User: The target is the S4 RNA-binding domain of Escherichia coli ribosomal large subunit pseudouridine synthase D.

Target sequence: QRLDQALAEMFPDYSRSRIKEWILDQRVLVNGKVCDKPKEKVLGGEQVAINAEIEEEARFEPQDIPLDIVYEDE

Starting antibody Fv, numbered sequentially along each chain: VH: EVQLVESGGGLVQPGRSLRLSCTASGFIFSNYYMSWVRQAPGKGLEWVAEIKSKSDNYHTEYAESVKGRFTISRDDSKSIVYLQMNSLRTEDTALYYCTRTEKLIIAGGTGFTYTIDVWGKGTTVTVSS VL: DIQMTQSPSSVSASVGDRVTITCRASQSISSKLNWYQQKPGKAPKLLIYAASNLQSGVPSRFSGSGSGTDFTLTISSLQPEDFASYFCQQGSTLPLTFGGGTKVEME

In silico complex, binder last:
Amino acid sequence: QRLDQALAEMFPDYSRSRIKEWILDQRVLVNGKVCDKPKEKVLGGEQVAINAEIEEEARFEPQDIPLDIVYEDE
Amino acid sequence: EVQLVESGGGLVQPGRSLRLSCTASGFIFSNYYMSWVRQAPGKGLEWVAEIKSKSDNYHTEYAESVKGRFTISRDDSKSIVYLQMNSLRTEDTALYYCTRTEKLIIAGGTGFTYTIDVWGKGTTVTVSS
Amino acid sequence: DIQMTQSPSSVSASVGDRVTITCRASQSISSKLNWYQQKPGKAPKLLIYAASNLQSGVPSRFSGSGSGTDFTLTISSLQPEDFASYFCQQGSTLPLTFGGGTKVEME
């Protein structure tokens, strides 16, 4: 499965374009290692984390995470 | 290959100033929060200050014990974070670590976790008369 | 500020032992707890983030569990390189705060 597809399933509150931006911007960690290729194949069961940035919430809000500050480019 | 290298520590008298520097390499510096954590001799760890990333407008936060005396800053073009320490006190004596902090979102988890994933070797500040 | 109470403050153990370290937060932090290892004269090293996620390069004998206020770090079979101090840290709110540490030393 592609990394970008797997992330879209794991983080449904975020758009696919935002997820792709995070991958390309080297913000996505797979088993603690940065992965920056959206088409990178993943097997399942990997630990995935995203180093989030402050987001501008003018259009929509990520849910189930309390953003303490965050407004960022789109 | 990610590295944080601190410098600027030394022995100073109370009331004096020091400026610590931390040079970062091996990662996109502007994407990360940078922080200072200190450890007094034989003591635990104390978070001191944080400067957020460019996307977070470089906002700063300080521990109450240093607020008004210390200033954290960064130069993303040089990948350097600084800690200006004014009006130093004997209780500021510690090994000062430059740290990289991530605001992590975990699959299946709730909200953000502030995580310190990279530590420098530290630079020693001794404040003694 | 969120206070982190860590116990025990020290433990004497032998190679092969199972070691359990606990950490309690003064208020709920969900799963926003990290564990660090610090060897004498060295900087801390991240072991576990967000309660149970193993950092890259950390042996699988380390595990973390817990949520809310009570958290546990377990070393399933202690190795010679595991004699060190261990710290928990809450990552929920600033200021970031650490437990007082647990020194794991050779019996």

Advisor: Every structure and binding effect discussed here is computed, not measured.

User: The first step makes heavy-chain F112R and Y114F in CDR-H3. Does it leave binding unchanged?

Advisor: The starting design has no reliable pose, so the old contacts are unknown. Predicted binding goes up, and both changes stay. R112 hydrogen-bonds to the backbone of target A52 and E53, and both new residues touch target I54. Together they may anchor the loop.

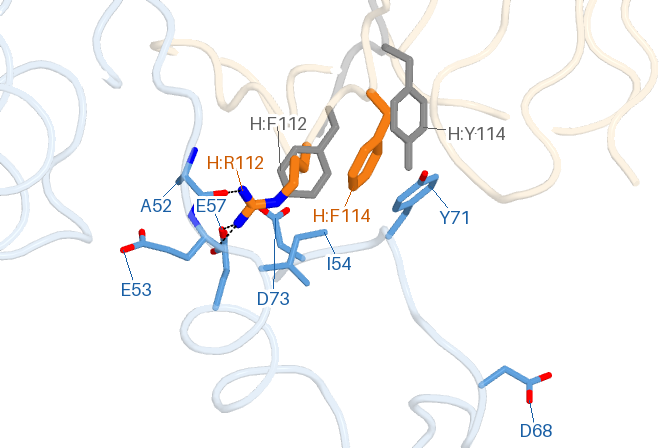
Heavy-chain F112R and Y114F near target A52, E53 and I54, with old side chains gray, new ones orange and target residues blue. These views use one predicted model apiece and draw its polar contacts as dashes; the text counts only contacts that most of the models share.

User: Would heavy-chain D56K, K103R, I106V and R112W strengthen the grip?

Advisor: Beforehand, D56, K103 and R112 hydrogen-bond along target N51 to E55, while I106 touches target A49. Predicted binding stays roughly where it was, so the changes are dropped. The new pose is too uncertain to explain why.

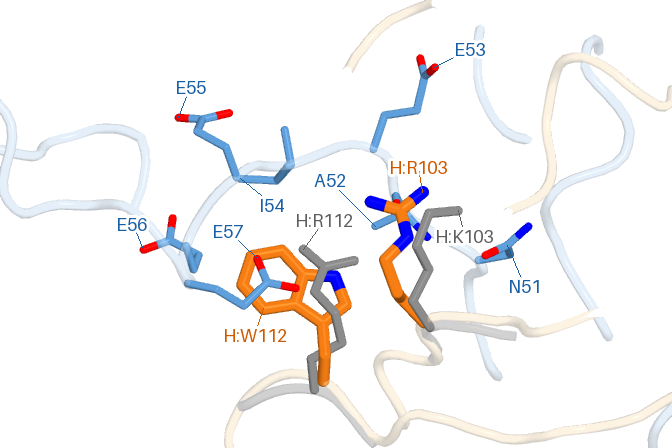
Heavy-chain K103R and R112W beside target N51 through E57.

User: With heavy-chain L104Y, G111K, R112Y and F114T, is the binder stronger or weaker than the best design so far?

Advisor: L104 rests on target L29, A49 and N51, G111's backbone bonds to target D73, and R112 and F114 share target I54. The variant is predicted to be weaker, with no dependable pose. Losing arginine's hydrogen bonds or phenylalanine's ring could contribute.

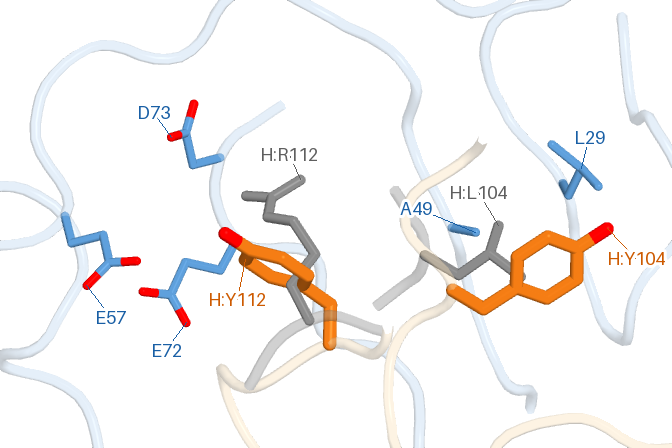
Heavy-chain R112Y and L104Y near target L29, A49 and D73, with the old binder overlaid on the new pose.

User: Do heavy-chain D56L, A107M and F114V, plus light-chain Q55N, improve or worsen binding?

Advisor: D56 and F114 meet target I54, A107 sits against target M10 and F11, and Q55 grazes target G32. The changes worsen modelled binding. The new contacts are uncertain, but methionine may be too bulky for alanine's place.

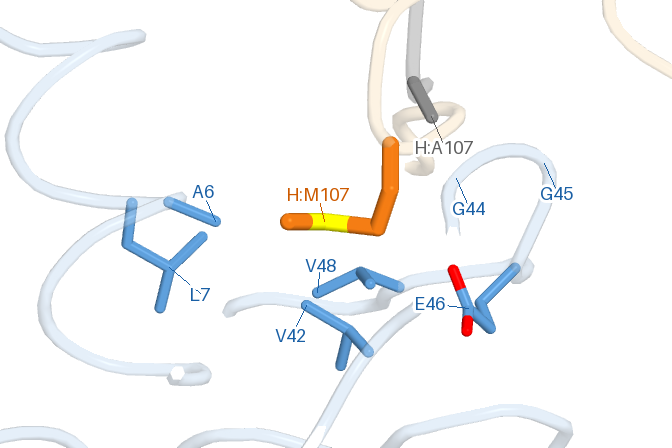
Heavy-chain A107M near target A6, L7 and V48, with the old binder overlaid on the new pose.

User: Does heavy-chain R112W with light-chain T93V leave binding unchanged?

Advisor: R112 bonds to the backbone of target A52 and E53, while T93 has no lasting contact. Predicted binding goes down, and no clear pose emerges. Tryptophan may sacrifice those bonds, though it also appears in the neutral second step.

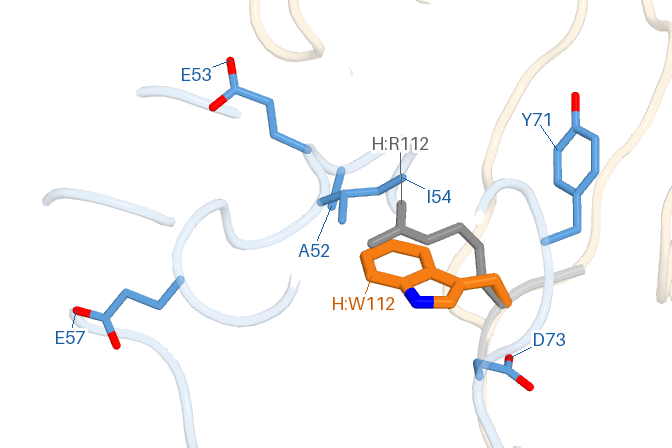
Heavy-chain R112W near target A52, E53 and I54.

User: Would heavy-chain I28T and K103F tighten the hold?

Advisor: I28, in CDR-H1, touches target Q26. K103 bonds to target N51 and A52, close to the similarly charged target R27. Computed binding is about the same, so neither change stays. Without a trustworthy pose, offsetting effects cannot be ruled out.

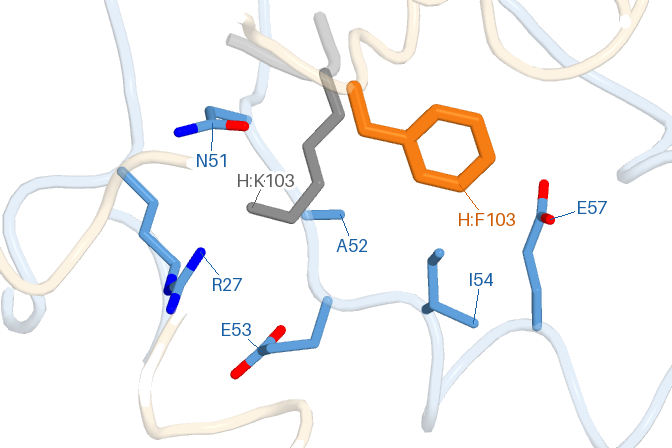
Heavy-chain K103F near target R27, N51 and A52.

User: Which describes the heavy-chain K52R and E102M variant, stronger or weaker?

Advisor: K52, in CDR-H2, has no consistent contact, and E102 lies against target N51. The prediction is a stronger binder, and both changes carry forward. R52 reaches target I54, while M102 touches target L29 as well as N51. Methionine probably suits that leucine better than charged glutamate does, though either change could be responsible.

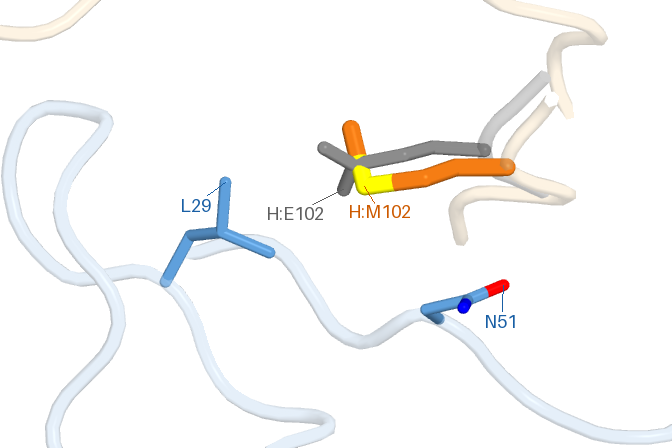
Heavy-chain E102M beside target L29 and N51.

User: Can you tell me whether heavy-chain S53L, K103F and R112F, with light-chain S56T, improve or worsen binding?

Advisor: S53 lacks a steady partner, K103's backbone bonds to target N51 and A52, R112 forms a salt bridge with target E57, and light-chain S56 touches target G32. The changes improve predicted binding, and all are kept.

The pose shifts. F103 retains the backbone bonds and covers target A52, E53, I54 and E57, while F112 lies against target A52, E56 and E57. L53 meets target E53, and light-chain T56 meets target N31. Heavy-chain N31, Y33 and S55 gain hydrogen bonds as D56 loses one. Broader packing plausibly outweighs the lost salt bridge, since even glutamates offer nonpolar carbon atoms. K103F brings no gain alongside I28T, so context may matter.

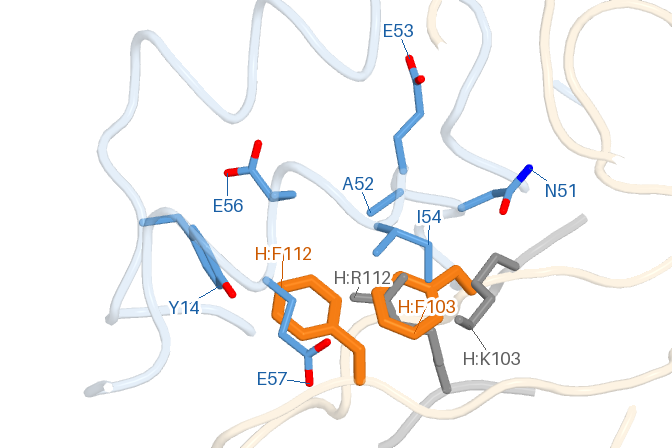
Heavy-chain K103F and R112F near target A52, I54, E56 and E57.

User: Is binding unchanged by heavy-chain M102T and G111P?

Advisor: M102 now touches target N51, and G111 has no stable contact. Predicted binding falls sharply, leaving the pose unresolved. Threonine may lack methionine's reach, and proline may restrict a loop that needs glycine's flexibility.

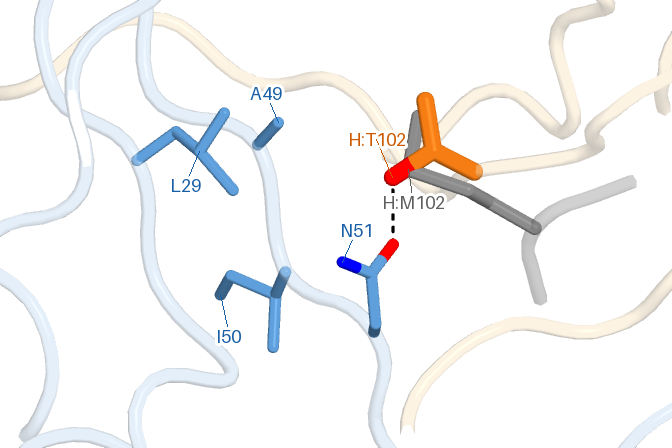
Heavy-chain M102T near target L29, A49 and N51.

User: Would heavy-chain R52D and M102R strengthen the grip?

Advisor: R52 leans on target I54, and M102 on target N51. The modelled grip becomes far weaker, with no settled pose. Aspartate may be too short to replace arginine, and a charge at heavy-chain 102 may disrupt packing.

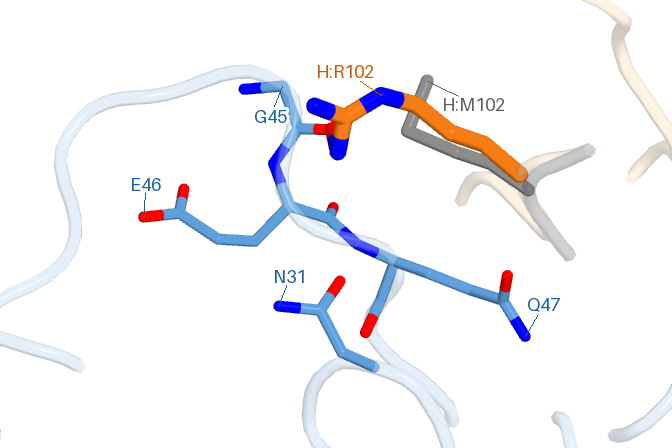
Heavy-chain M102R near target N31, E46 and Q47, with the old binder overlaid on the new pose.

User: Does heavy-chain I105L with light-chain T56S give a stronger or weaker binder than the best design so far?

Advisor: I105 contacts target F11, Y14, W22, I50 and A52, and T56 touches target N31. The variant is expected to be stronger, and both changes stay. L105 keeps target F11, Y14 and the backbone pairing with target I50. Light-chain S56 only brushes target N31, and heavy-chain F103 loses its bond to target N51. These reduced contacts don't explain the gain, though leucine's shape may fit the hydrophobic patch more comfortably.

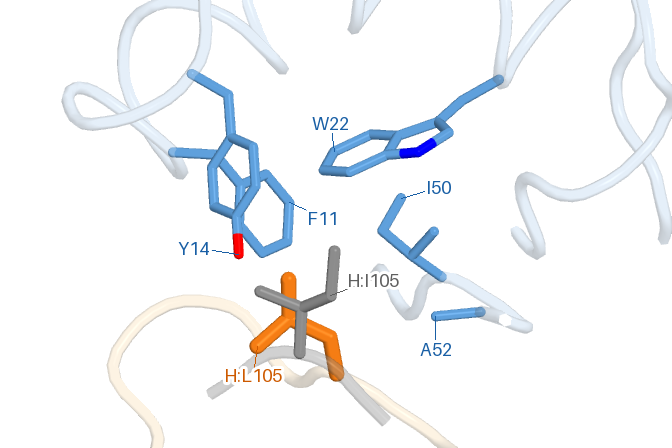
Heavy-chain I105L among target F11, Y14, W22 and I50.

User: Do heavy-chain M102T and F103I help or hurt?

Advisor: M102 spans target L29 and N51, and F103 covers target E53, I54 and E57. The changes hurt predicted binding badly. No pose is reliable, but both replacements are smaller and branch near the backbone, so they probably cover less of these surfaces.

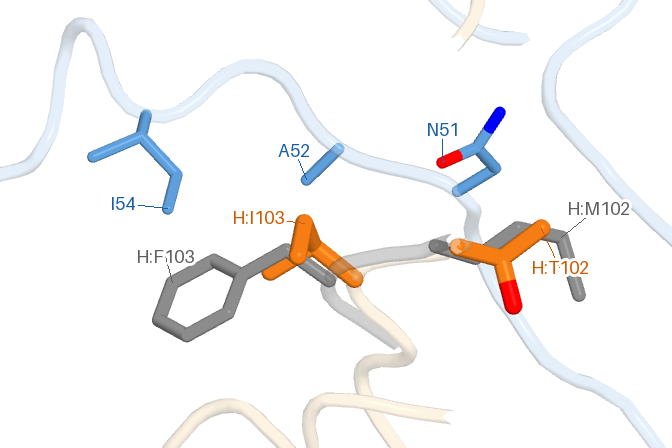
Heavy-chain F103I and M102T near target N51, A52 and I54, with the old binder overlaid on the new pose.

User: Do heavy-chain M102E and A107N leave binding as it is?

Advisor: M102 contacts target L29 and N51, while A107 nestles against target M10 and F11. Computed binding drops steeply, and the placement becomes uncertain. Both changes put polar groups at hydrophobic contacts, where shedding water is probably costly.

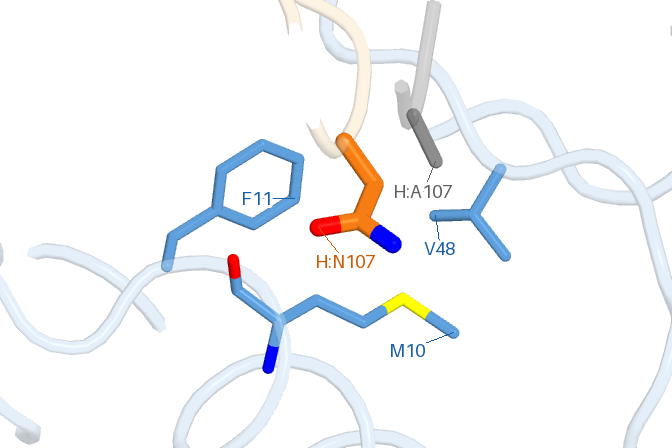
Heavy-chain A107N near target M10, F11 and V48.

User: Would heavy-chain F103R and L105I strengthen binding?

Advisor: F103 lies over target E53, I54 and E57, and L105 against target F11, Y14 and I50. Predicted binding is much weaker. In a shifted pose, both backbone pairings survive, but R103 packs only against target I54, and I105 against target F11 and A52. Heavy-chain Y33 also loses its hydrogen bond. Backbone pairing seems insufficient without well-fitting side chains.

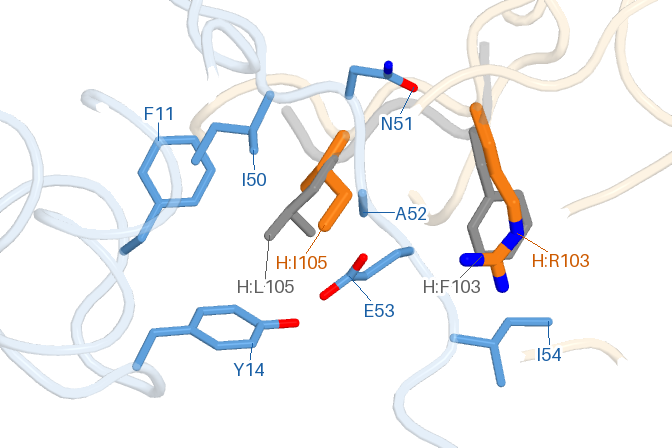
Heavy-chain L105I and F103R near target F11, Y14, A52 and I54.

User: Is the heavy-chain Y33W and F103N variant stronger or weaker?

Advisor: Y33 hydrogen-bonds to the backbone of target I54, and F103 pairs with target A52 while covering target E53, I54 and E57. The variant is predicted to be far weaker and adopts a different pose. W33 touches target N51 and A52, while N103 bonds to the backbone of target I50 and A52 and packs only against I54. Losing tyrosine's hydroxyl and phenylalanine's ring could both matter.

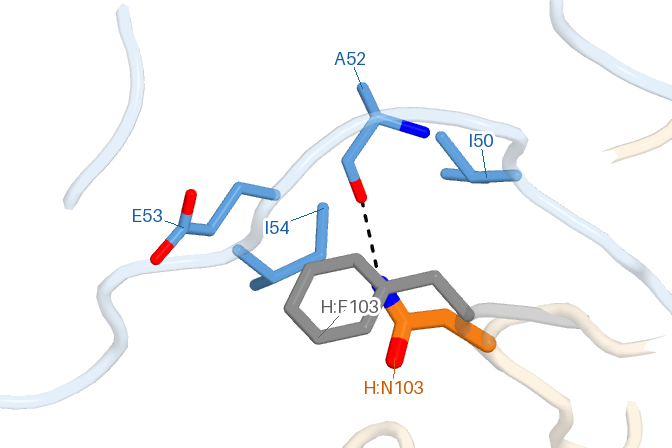
Heavy-chain F103N near target I50, A52 and I54, with the old binder overlaid on the new pose.

User: Which design comes out best overall?

Advisor: The one from the step pairing heavy-chain I105L with light-chain T56S: VH: EVQLVESGGGLVQPGRSLRLSCTASGFIFSNYYMSWVRQAPGKGLEWVAEIRLKSDNYHTEYAESVKGRFTISRDDSKSIVYLQMNSLRTEDTALYYCTRTMFLLIAGGTGFTFTIDVWGKGTTVTVSS VL: DIQMTQSPSSVSASVGDRVTITCRASQSISSKLNWYQQKPGKAPKLLIYAASNLQSGVPSRFSGSGSGTDFTLTISSLQPEDFASYFCQQGSTLPLTFGGGTKVEME

It is predicted to bind far better than the start, with a confidently modelled interface. It carries heavy-chain K52R, S53L, E102M, K103F, I105L and Y114F. Heavy-chain F112 and light-chain S56 are back to their starting identities.

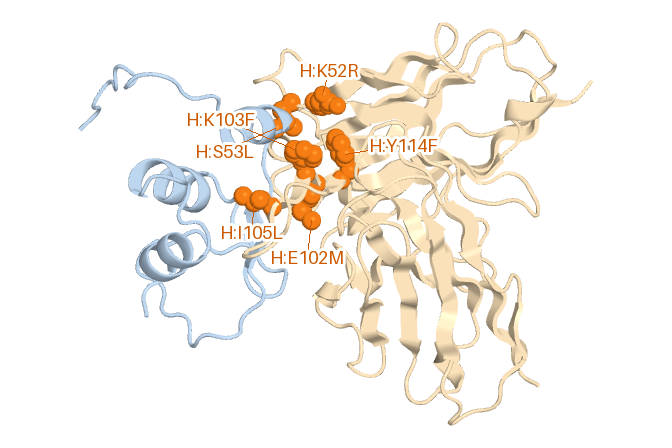
The final complex, with the target pale blue, the binder pale orange and side chains differing from the start as orange spheres.

User: What does this target want from a binder?

Advisor: The predictions favor a hydrophobic CDR-H3 whose backbone pairs with target I50 and A52. On the heavy chain, that means flexible M102 against target L29 and N51, L105 against target F11 and Y14, and small A107 beside target M10. Aromatic F103, F112 and F114 cover the target's A52 to E57 stretch.

Around that core, heavy-chain Y33 and S55 supply hydrogen bonds, R52 and L53 add packing, and light-chain K32 forms a salt bridge with target E57.

The predictions disfavor combinations that put threonine or a charge at heavy-chain 102, remove the ring at 103 or 114, or enlarge 107. Because every step bundles changes, each single-position preference remains an inference.